Interviewer: The target is a HEAT repeat domain-containing protein from an unclassified Streptomyces.

Target sequence: MSVRPSDDLAAAFARLGGEEDGQVWSDLWDDLCHQESVYDDSFPALPYLAAIATGRSPGEPQEAVLMAGLIASAADDDRRTRYAEEIAVFAVAEQVEESYR

Starting minibinder: MSRFIRELKEIGKALAEDAKDDAKLLREWKEELKNDPNPSEEEVELYREFKRTLARIALIQFRIFLLAWELEAA

Folding the sequences together gives this model.
């Protein structure tokens, strides 16, 4: 049926760092932030986005920060509790905002 | 307190509503600059200011979300 989102996320984020990053980000935005059912599947992306935002992984930091902000803002109370660890990973990373300039 | 928390969430959501479109505009602008053999200094600086402004807004919205979460848990 469907592949687990975390397996797809690792592969999707591994595409970053090449000449086609614009298309990779467009695909990520469409997959993670467009569908109503994406809310649960999108929160595991937050650690990957934190790595990009802090320069530990390839990718444009502004894309990562914008996407993480939207994902977090879409959380209801149940999802915030369920994915608190993933949210906390990004919260620590955002404290180094100057590093991605 | 609960009204205040709800208002913080509303502000955070409002700031986040444009994130996807802003990211797309950023990518489109970057592509235009990449394809320009002689971009003006003014346009390059405006692009940099746009990137910087979007990053600041996104971090502020994230901090508003985190604050609401902390107040809710207290």
């Amino acid at each position: 049926m469907s592949v687990r989102p975390s397996d797809d996320l690792a592969a999707a984020f591994a595409r970053l760092g090449g000449e086609e990053d614009g298309q990779v980000w467009s695909d990520l935005w469409d997959d993670l932030c467009h569908q109503e059912s994406v809310y649960d599947d999108s929160f595991p992306a937050l650690p990957y986005l934190a790595a990009i935002a802090t320069g530990r992984s390839p990718g444009e930091p502004q894309e990562a920060v914008l996407m993480a902000g939207l994902i977090a803002s879409a959380a209801d109370d149940d999802r915030r509790t369920r994915y608190a660890e993933e949210i906390a990973v990004f919260a620590v990373a955002e404290q180094v905002e100057e590093s991605y300039r | 307190m609960s009204r205040f928390i709800r208002e913080l969430k509303e502000i955070g959501k409002a700031l986040a509503e444009d994130a996807k479109d802003d990211a797309k505009l950023l990518r489109e602008w970057k592509e235009e600059l990449k394809n320009d053999p002689n971009p003006s200094e003014e346009e390059v600086e405006l692009y940099r200011e746009f990137k910087r402004t979007l990053a600041r807004i996104a971090l502020i919205q994230f901090r508003i979300f985190l604050l609401a979460w902390e107040l809710e848990a207290a």

Designer: All structures and binding effects discussed here are computed predictions, and none has been measured.

Interviewer: What does the binder mutation E72D do?

Designer: Predicted binding is about the same. The binder's E72, in its second helix, forms a salt bridge with the target's R80 but also lies near the like-charged D77. The shorter aspartate hardly reaches R80, which suggests that this bridge adds little overall. The starting design remains the running best.

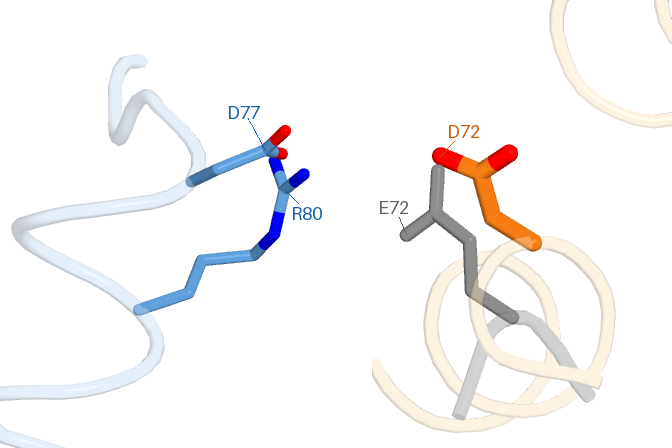
E72D is shown near target D77 and R80, with the old side chain in gray, the new one in orange and target residues in blue. Throughout, dashed lines are the polar contacts of just the one model drawn; the description keeps to bonds found in a majority of the models.

Interviewer: How about K13E with F65Y?

Designer: Predicted affinity falls, so neither is kept. Position 13, in the binder's first helix, only grazes the target's S73 as either lysine or glutamate. In the second helix, F65 just brushes target A72, whereas tyrosine packs against A72 and S73. That added contact doesn't explain the decline, and either mutation could be responsible.

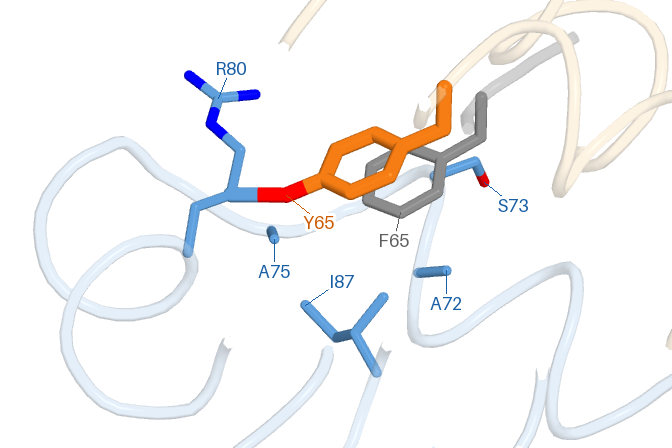
F65Y is shown with target A72, S73, A75, R80 and I87.

Interviewer: What happens with R27E and L59F?

Designer: The modelled interface deteriorates sharply, leaving no reliable pose, and the pair is dropped. In the starting design, the binder's first-helix R27 lies against target G22, W25 and E63 and makes a salt bridge with E63, while its second-helix L59 rests on target E94. Glutamate at 27 would replace attraction to E63 with repulsion. That is a plausible cause, though this variant doesn't separate the mutations.

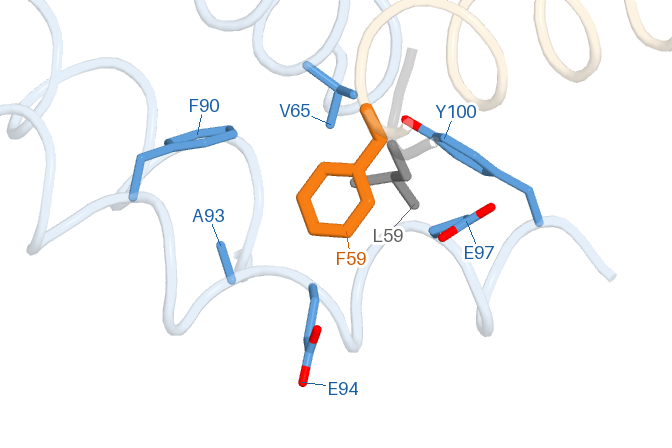
L59F is shown with target V65, F90, A93, E94, E97 and Y100.

Interviewer: And R27W together with F62I?

Designer: Predicted binding is weaker. Tryptophan at 27 keeps the contact with target G22 but loses W25 and the E63 salt bridge. The binder's F62, in the second helix, covers target A68, G69, A72 and F90, and isoleucine retains only G69 and F90. With both sites changing, I can't assign the loss to either. The running best is unchanged.

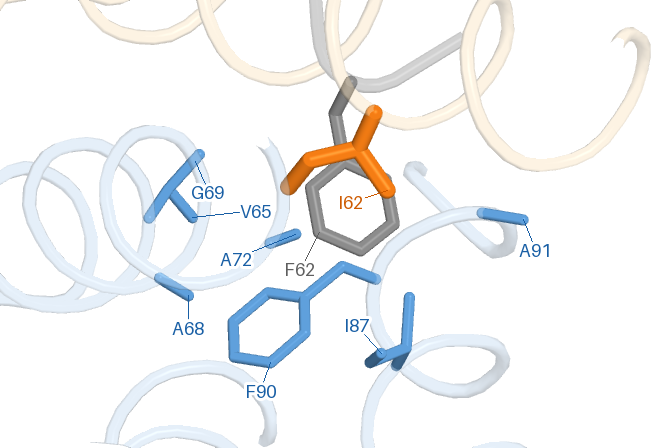
F62I is shown among target residues including A68, G69, A72 and F90.

Interviewer: What does A19V do by itself?

Designer: It is predicted to diminish binding, and it isn't kept. The binder's A19, in the first helix, packs against the target's L66. Valine is larger, yet it scarcely touches that leucine because the pose shifts. New salt bridges form elsewhere, but binder A16 comes away from target L70 and binder K20 from target W29. I infer that the branched side chain doesn't fit where the helix sits so close to the target.

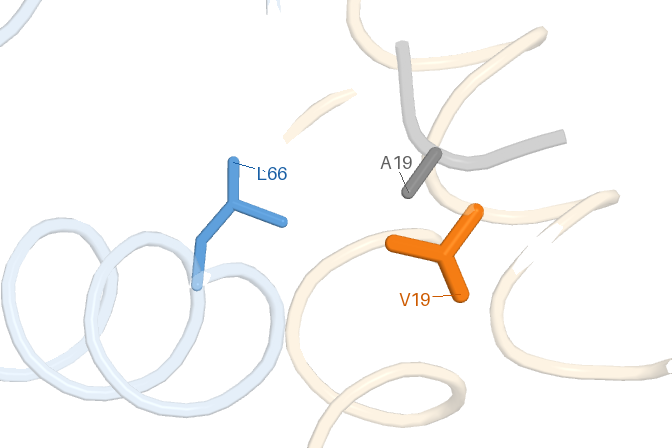
A19V is shown beside target L66, with the old binder laid onto the new pose.

Interviewer: What about R27L?

Designer: Computed binding goes down steeply, with no dependable pose, so arginine stays. Leucine can't pair with the target's E63, and it has less reach for packing along G22 and W25. The tryptophan variant lost the salt bridge too and still held a pose, so arginine's value probably lies in both its charge and its packing.

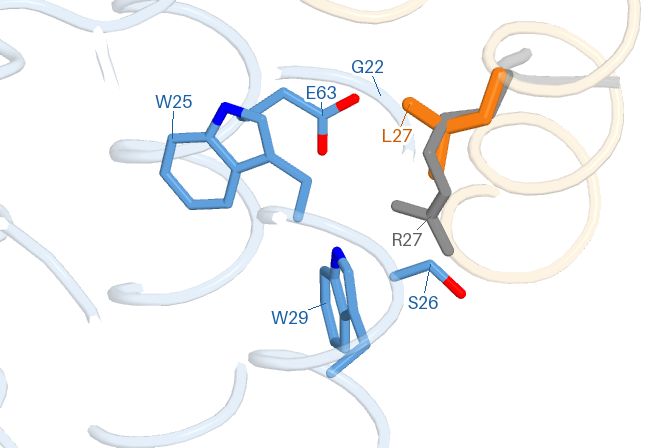
R27L is shown with target G22, W25, S26, W29 and E63.

Interviewer: How does A19E with L26F fare?

Designer: Predicted affinity falls a long way, and the variant is set aside. No convincing pose emerges, so there are no new contacts to read. Originally the binder's A19 meets target L66, and its L26, further along the same helix, meets target Q62. Glutamate would push bulk and charge against a hydrophobic side chain, though the phenylalanine may contribute as well.

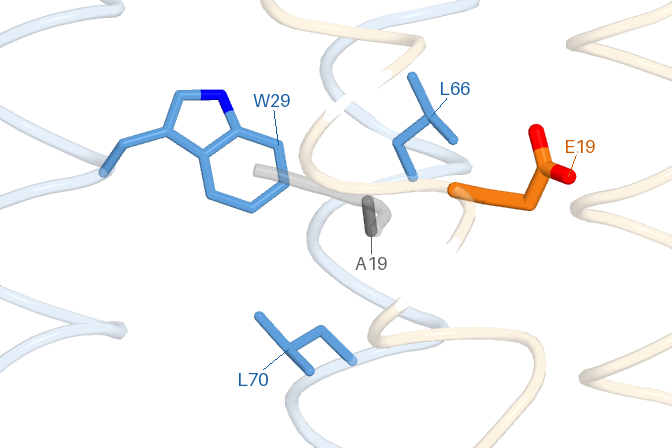
A19E is shown near target W29, L66 and L70, with the variant laid onto the earlier design's pose.

Interviewer: What comes of K20P with L59F?

Designer: Computed binding is essentially level. The binder's K20 packs on target W29 and forms a salt bridge with D30. Proline loses the bridge and can strain a helix, but it touches W29 and L70. Phenylalanine at 59 extends the contact from target E94 to V65, F90 and E97. Gains and losses may cancel. L59F is tolerated here, which points toward R27E in the earlier pairing. The starting design is still the running best.

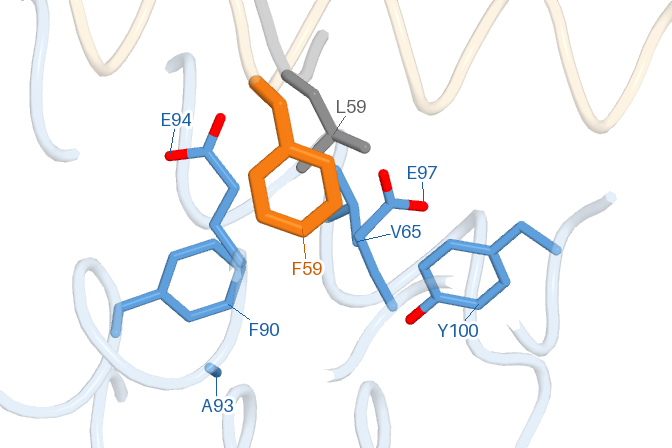
L59F is shown alongside target residues including V65, F90, E94 and E97.

Interviewer: And A19L?

Designer: Predicted binding is far weaker, and the binder has no trustworthy pose. Leucine would seem a good chemical partner for the target's L66, but every larger residue tried at 19 has come with a decline. Lack of room is the likeliest explanation, and alanine stays.

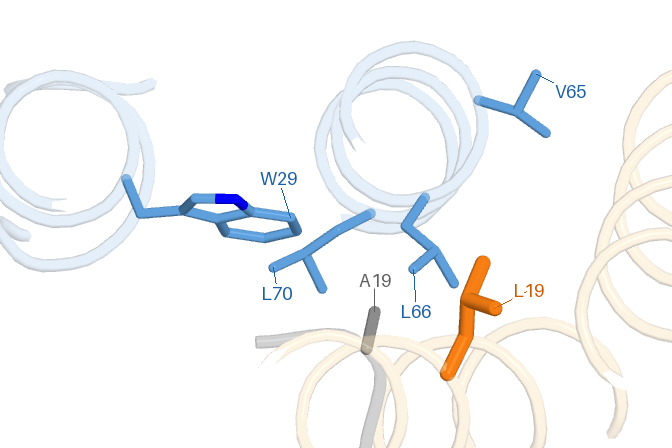
A19L is shown near target W29, V65, L66 and L70, with the variant laid onto the earlier design's pose.

Interviewer: What do R63V and L66F do in the binder's second helix?

Designer: The modelled interface deteriorates, so both are discarded. The binder's R63 had a salt bridge with target E94, and its L66 packed on target A91. Neither replacement keeps a stable contact. Binder K51 also loses its bridge to target E60, and binder L59 leaves target E94. The losses spread along the helix, and I can't divide them between the mutations.

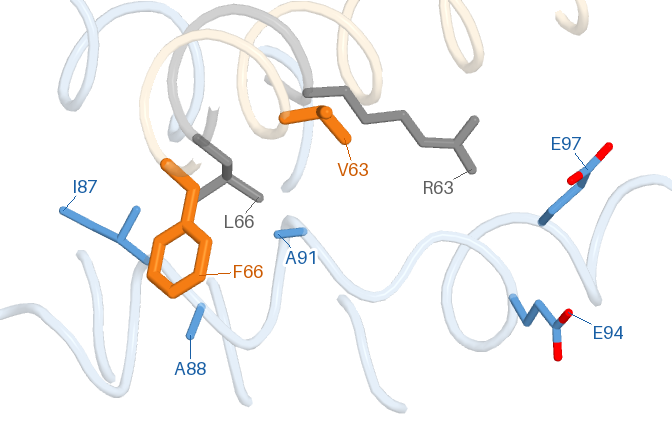
R63V and L66F are shown with target I87, A88, A91, E94 and E97.

Interviewer: How about A55L with L59I?

Designer: Predicted affinity rises substantially. The binder's A55, in the second helix, only skims target Q62, V65 and Y100, whereas leucine packs against P61, Q62, V65 and E97. Isoleucine at 59 keeps the contact with target E94 and adds A93, and binder R63 gains a hydrogen bond to the backbone of target A91. Leucine seems to fill space that alanine left empty, but the credit belongs to the pair. This variant becomes the running best.

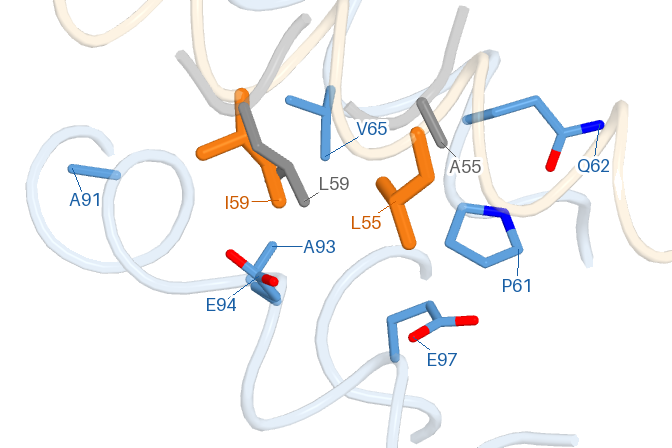
A55L and L59I are shown with target residues including P61, Q62, V65, A93 and E94.

Interviewer: On that background, what does F62V do?

Designer: It is predicted to boost binding. The binder's F62 spans target A68, G69, A72, I87 and F90, while valine touches only F90 and A91. Around it, though, binder I59 gains contact with target A91, binder K51 packs on target Q62, and binder Q61 makes a hydrogen bond to the backbone of target L66. Removing the ring may let the helix settle better. Isoleucine here came with R27W on a different background, so it wasn't a clean test of size. F62V joins A55L and L59I in the running best.

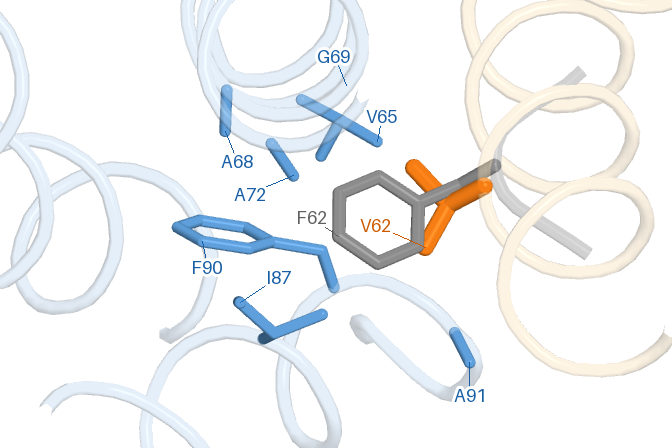
F62V is shown with target residues including A68, G69, A72, I87, F90 and A91.

Interviewer: What happens with K34R and F65I?

Designer: Predicted binding barely moves. The binder's K34, in the first helix, makes a hydrogen bond to the backbone of target E19, and arginine exchanges that for packing and a salt bridge with the same residue. At 65, phenylalanine and isoleucine both rest on target S73. The running best stays as it is.

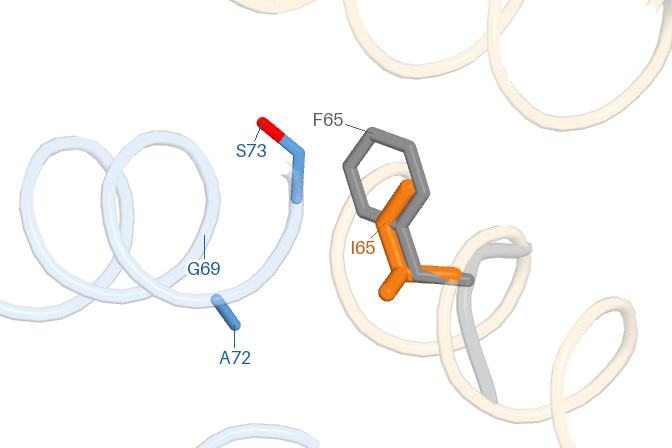
F65I is shown with target G69, A72 and S73.

Interviewer: And F65I alone?

Designer: Computed binding holds steady. Isoleucine preserves the packing on target S73, and binder W69 picks up target A75. The aromatic ring appears unnecessary at 65, but replacing it brings no advantage, so the mutation isn't adopted.

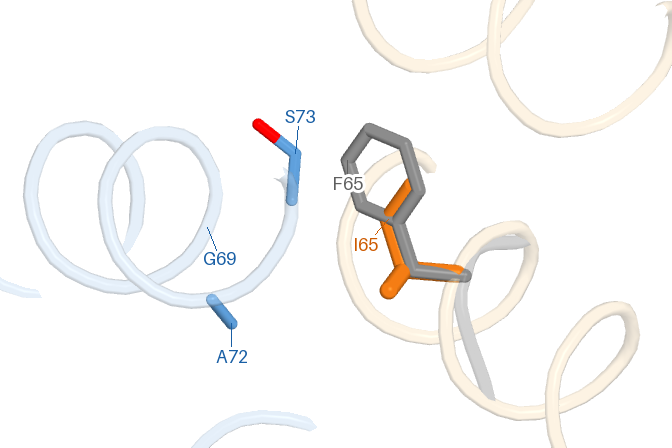
The single mutation F65I is shown beside target G69, A72 and S73.

Interviewer: What about K34R alone?

Designer: Predicted affinity is much the same, and lysine stays. Arginine again trades the backbone hydrogen bond for packing and a salt bridge with target E19, and binder R56 gains a bridge to target E94. E19 and E94 lie in loops, where water and flexibility may limit what a charge pair is worth.

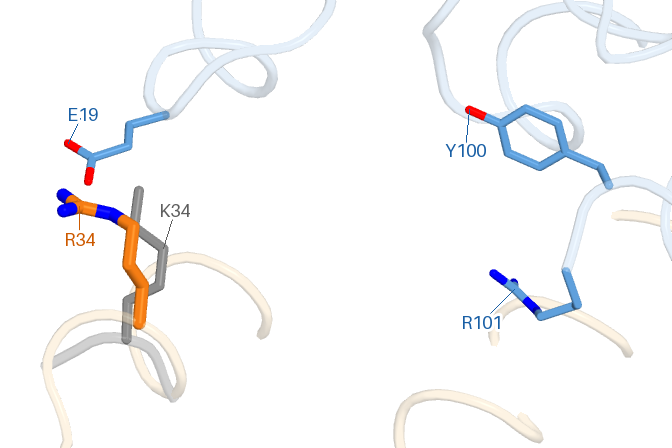
K34R is shown with target E19, Y100 and R101.

Interviewer: What does L66M do in the binder?

Designer: The modelled interface is about as good as before. In the running best this leucine packs against target I87, and methionine does likewise, so a flexible hydrophobic chain of similar size seems to serve equally well. Binder K34 also gains a salt bridge to target E19, but the variant isn't carried forward.

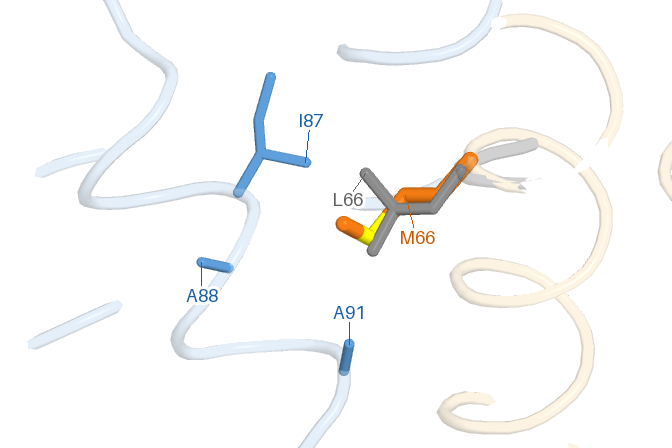
Binder L66M is shown with target I87, A88 and A91.

Interviewer: How do A16F and F65L fare together?

Designer: Computed binding goes down, and neither is retained. The binder's first-helix A16 touches target L70, and phenylalanine reaches W29 and L66 as well. Leucine at 65 adds target A72 to S73. However, binder K20 loses target L70, and binder Q61 loses both its hydrogen bond to the backbone of target L66 and its packing on G69. Since isoleucine was tolerated at 65, I suspect the ring at 16 crowds its neighbours, though it wasn't tried alone.

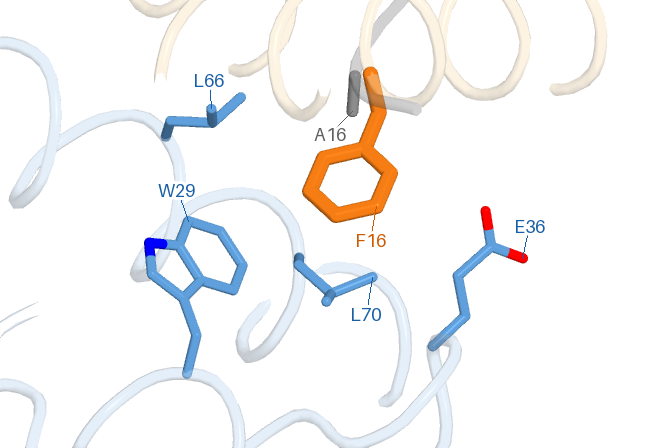
A16F is shown with target W29, E36, L66 and L70.

Interviewer: And K51R?

Designer: Predicted binding shows no real change. The binder's K51, in the second helix, forms a salt bridge with target E60 and packs on Q62. Arginine keeps the packing but loses the bridge, while binder W69 gains target A75. That bridge appears dispensable here, and the running best keeps its lysine.

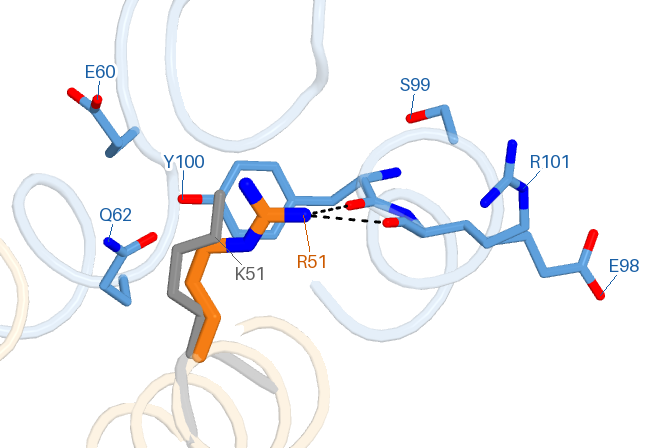
K51R is shown with target residues including E60, Q62 and Y100.

Interviewer: Which design comes out best overall?

Designer: The one carrying A55L, L59I and F62V. Its predicted binding is far stronger than the starting design's, and its interface is modelled with confidence.

Final sequence: MSRFIRELKEIGKALAEDAKDDAKLLREWKEELKNDPNPSEEEVELYREFKRTLLRIAIIQVRIFLLAWELEAA

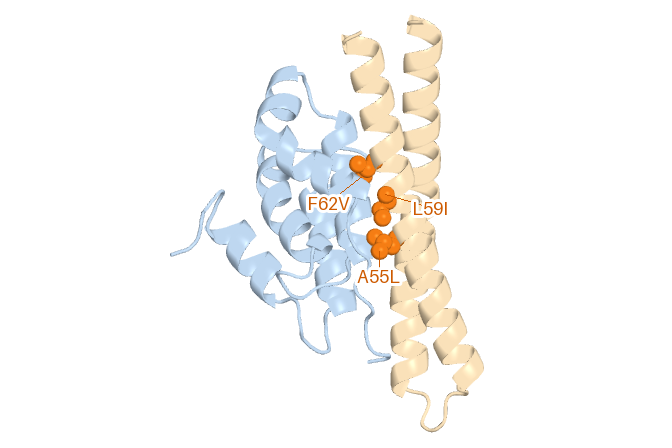
The whole final complex is shown with the target in pale blue, the binder in pale orange and the side chains that differ from the start as orange spheres.

Interviewer: What does this target want from a binder?

Designer: The predictions favor well-fitted aliphatic side chains on the binder's second helix. These are leucine at 55 against target P61, Q62 and V65, paired with isoleucine at 59 against target A91, and a compact valine at 62 against target F90 and A91. Binder position 65 accepts phenylalanine or isoleucine, and 66 accepts leucine or methionine. Binder R63 and Q61 make hydrogen bonds to the target's backbone and look worth preserving.

On the first helix, the predictions favor alanine at 19 against target L66, probably alanine at 16 against target L70, and arginine at 27 to pack by target G22 and pair with E63. They argue against enlarging position 19 or replacing R27, whereas altering the salt bridges at binder positions 34, 51 and 72 makes little difference. Above all, they warn against adding bulk just to touch more of the target, because a side chain can gain contacts while its neighbours lose theirs.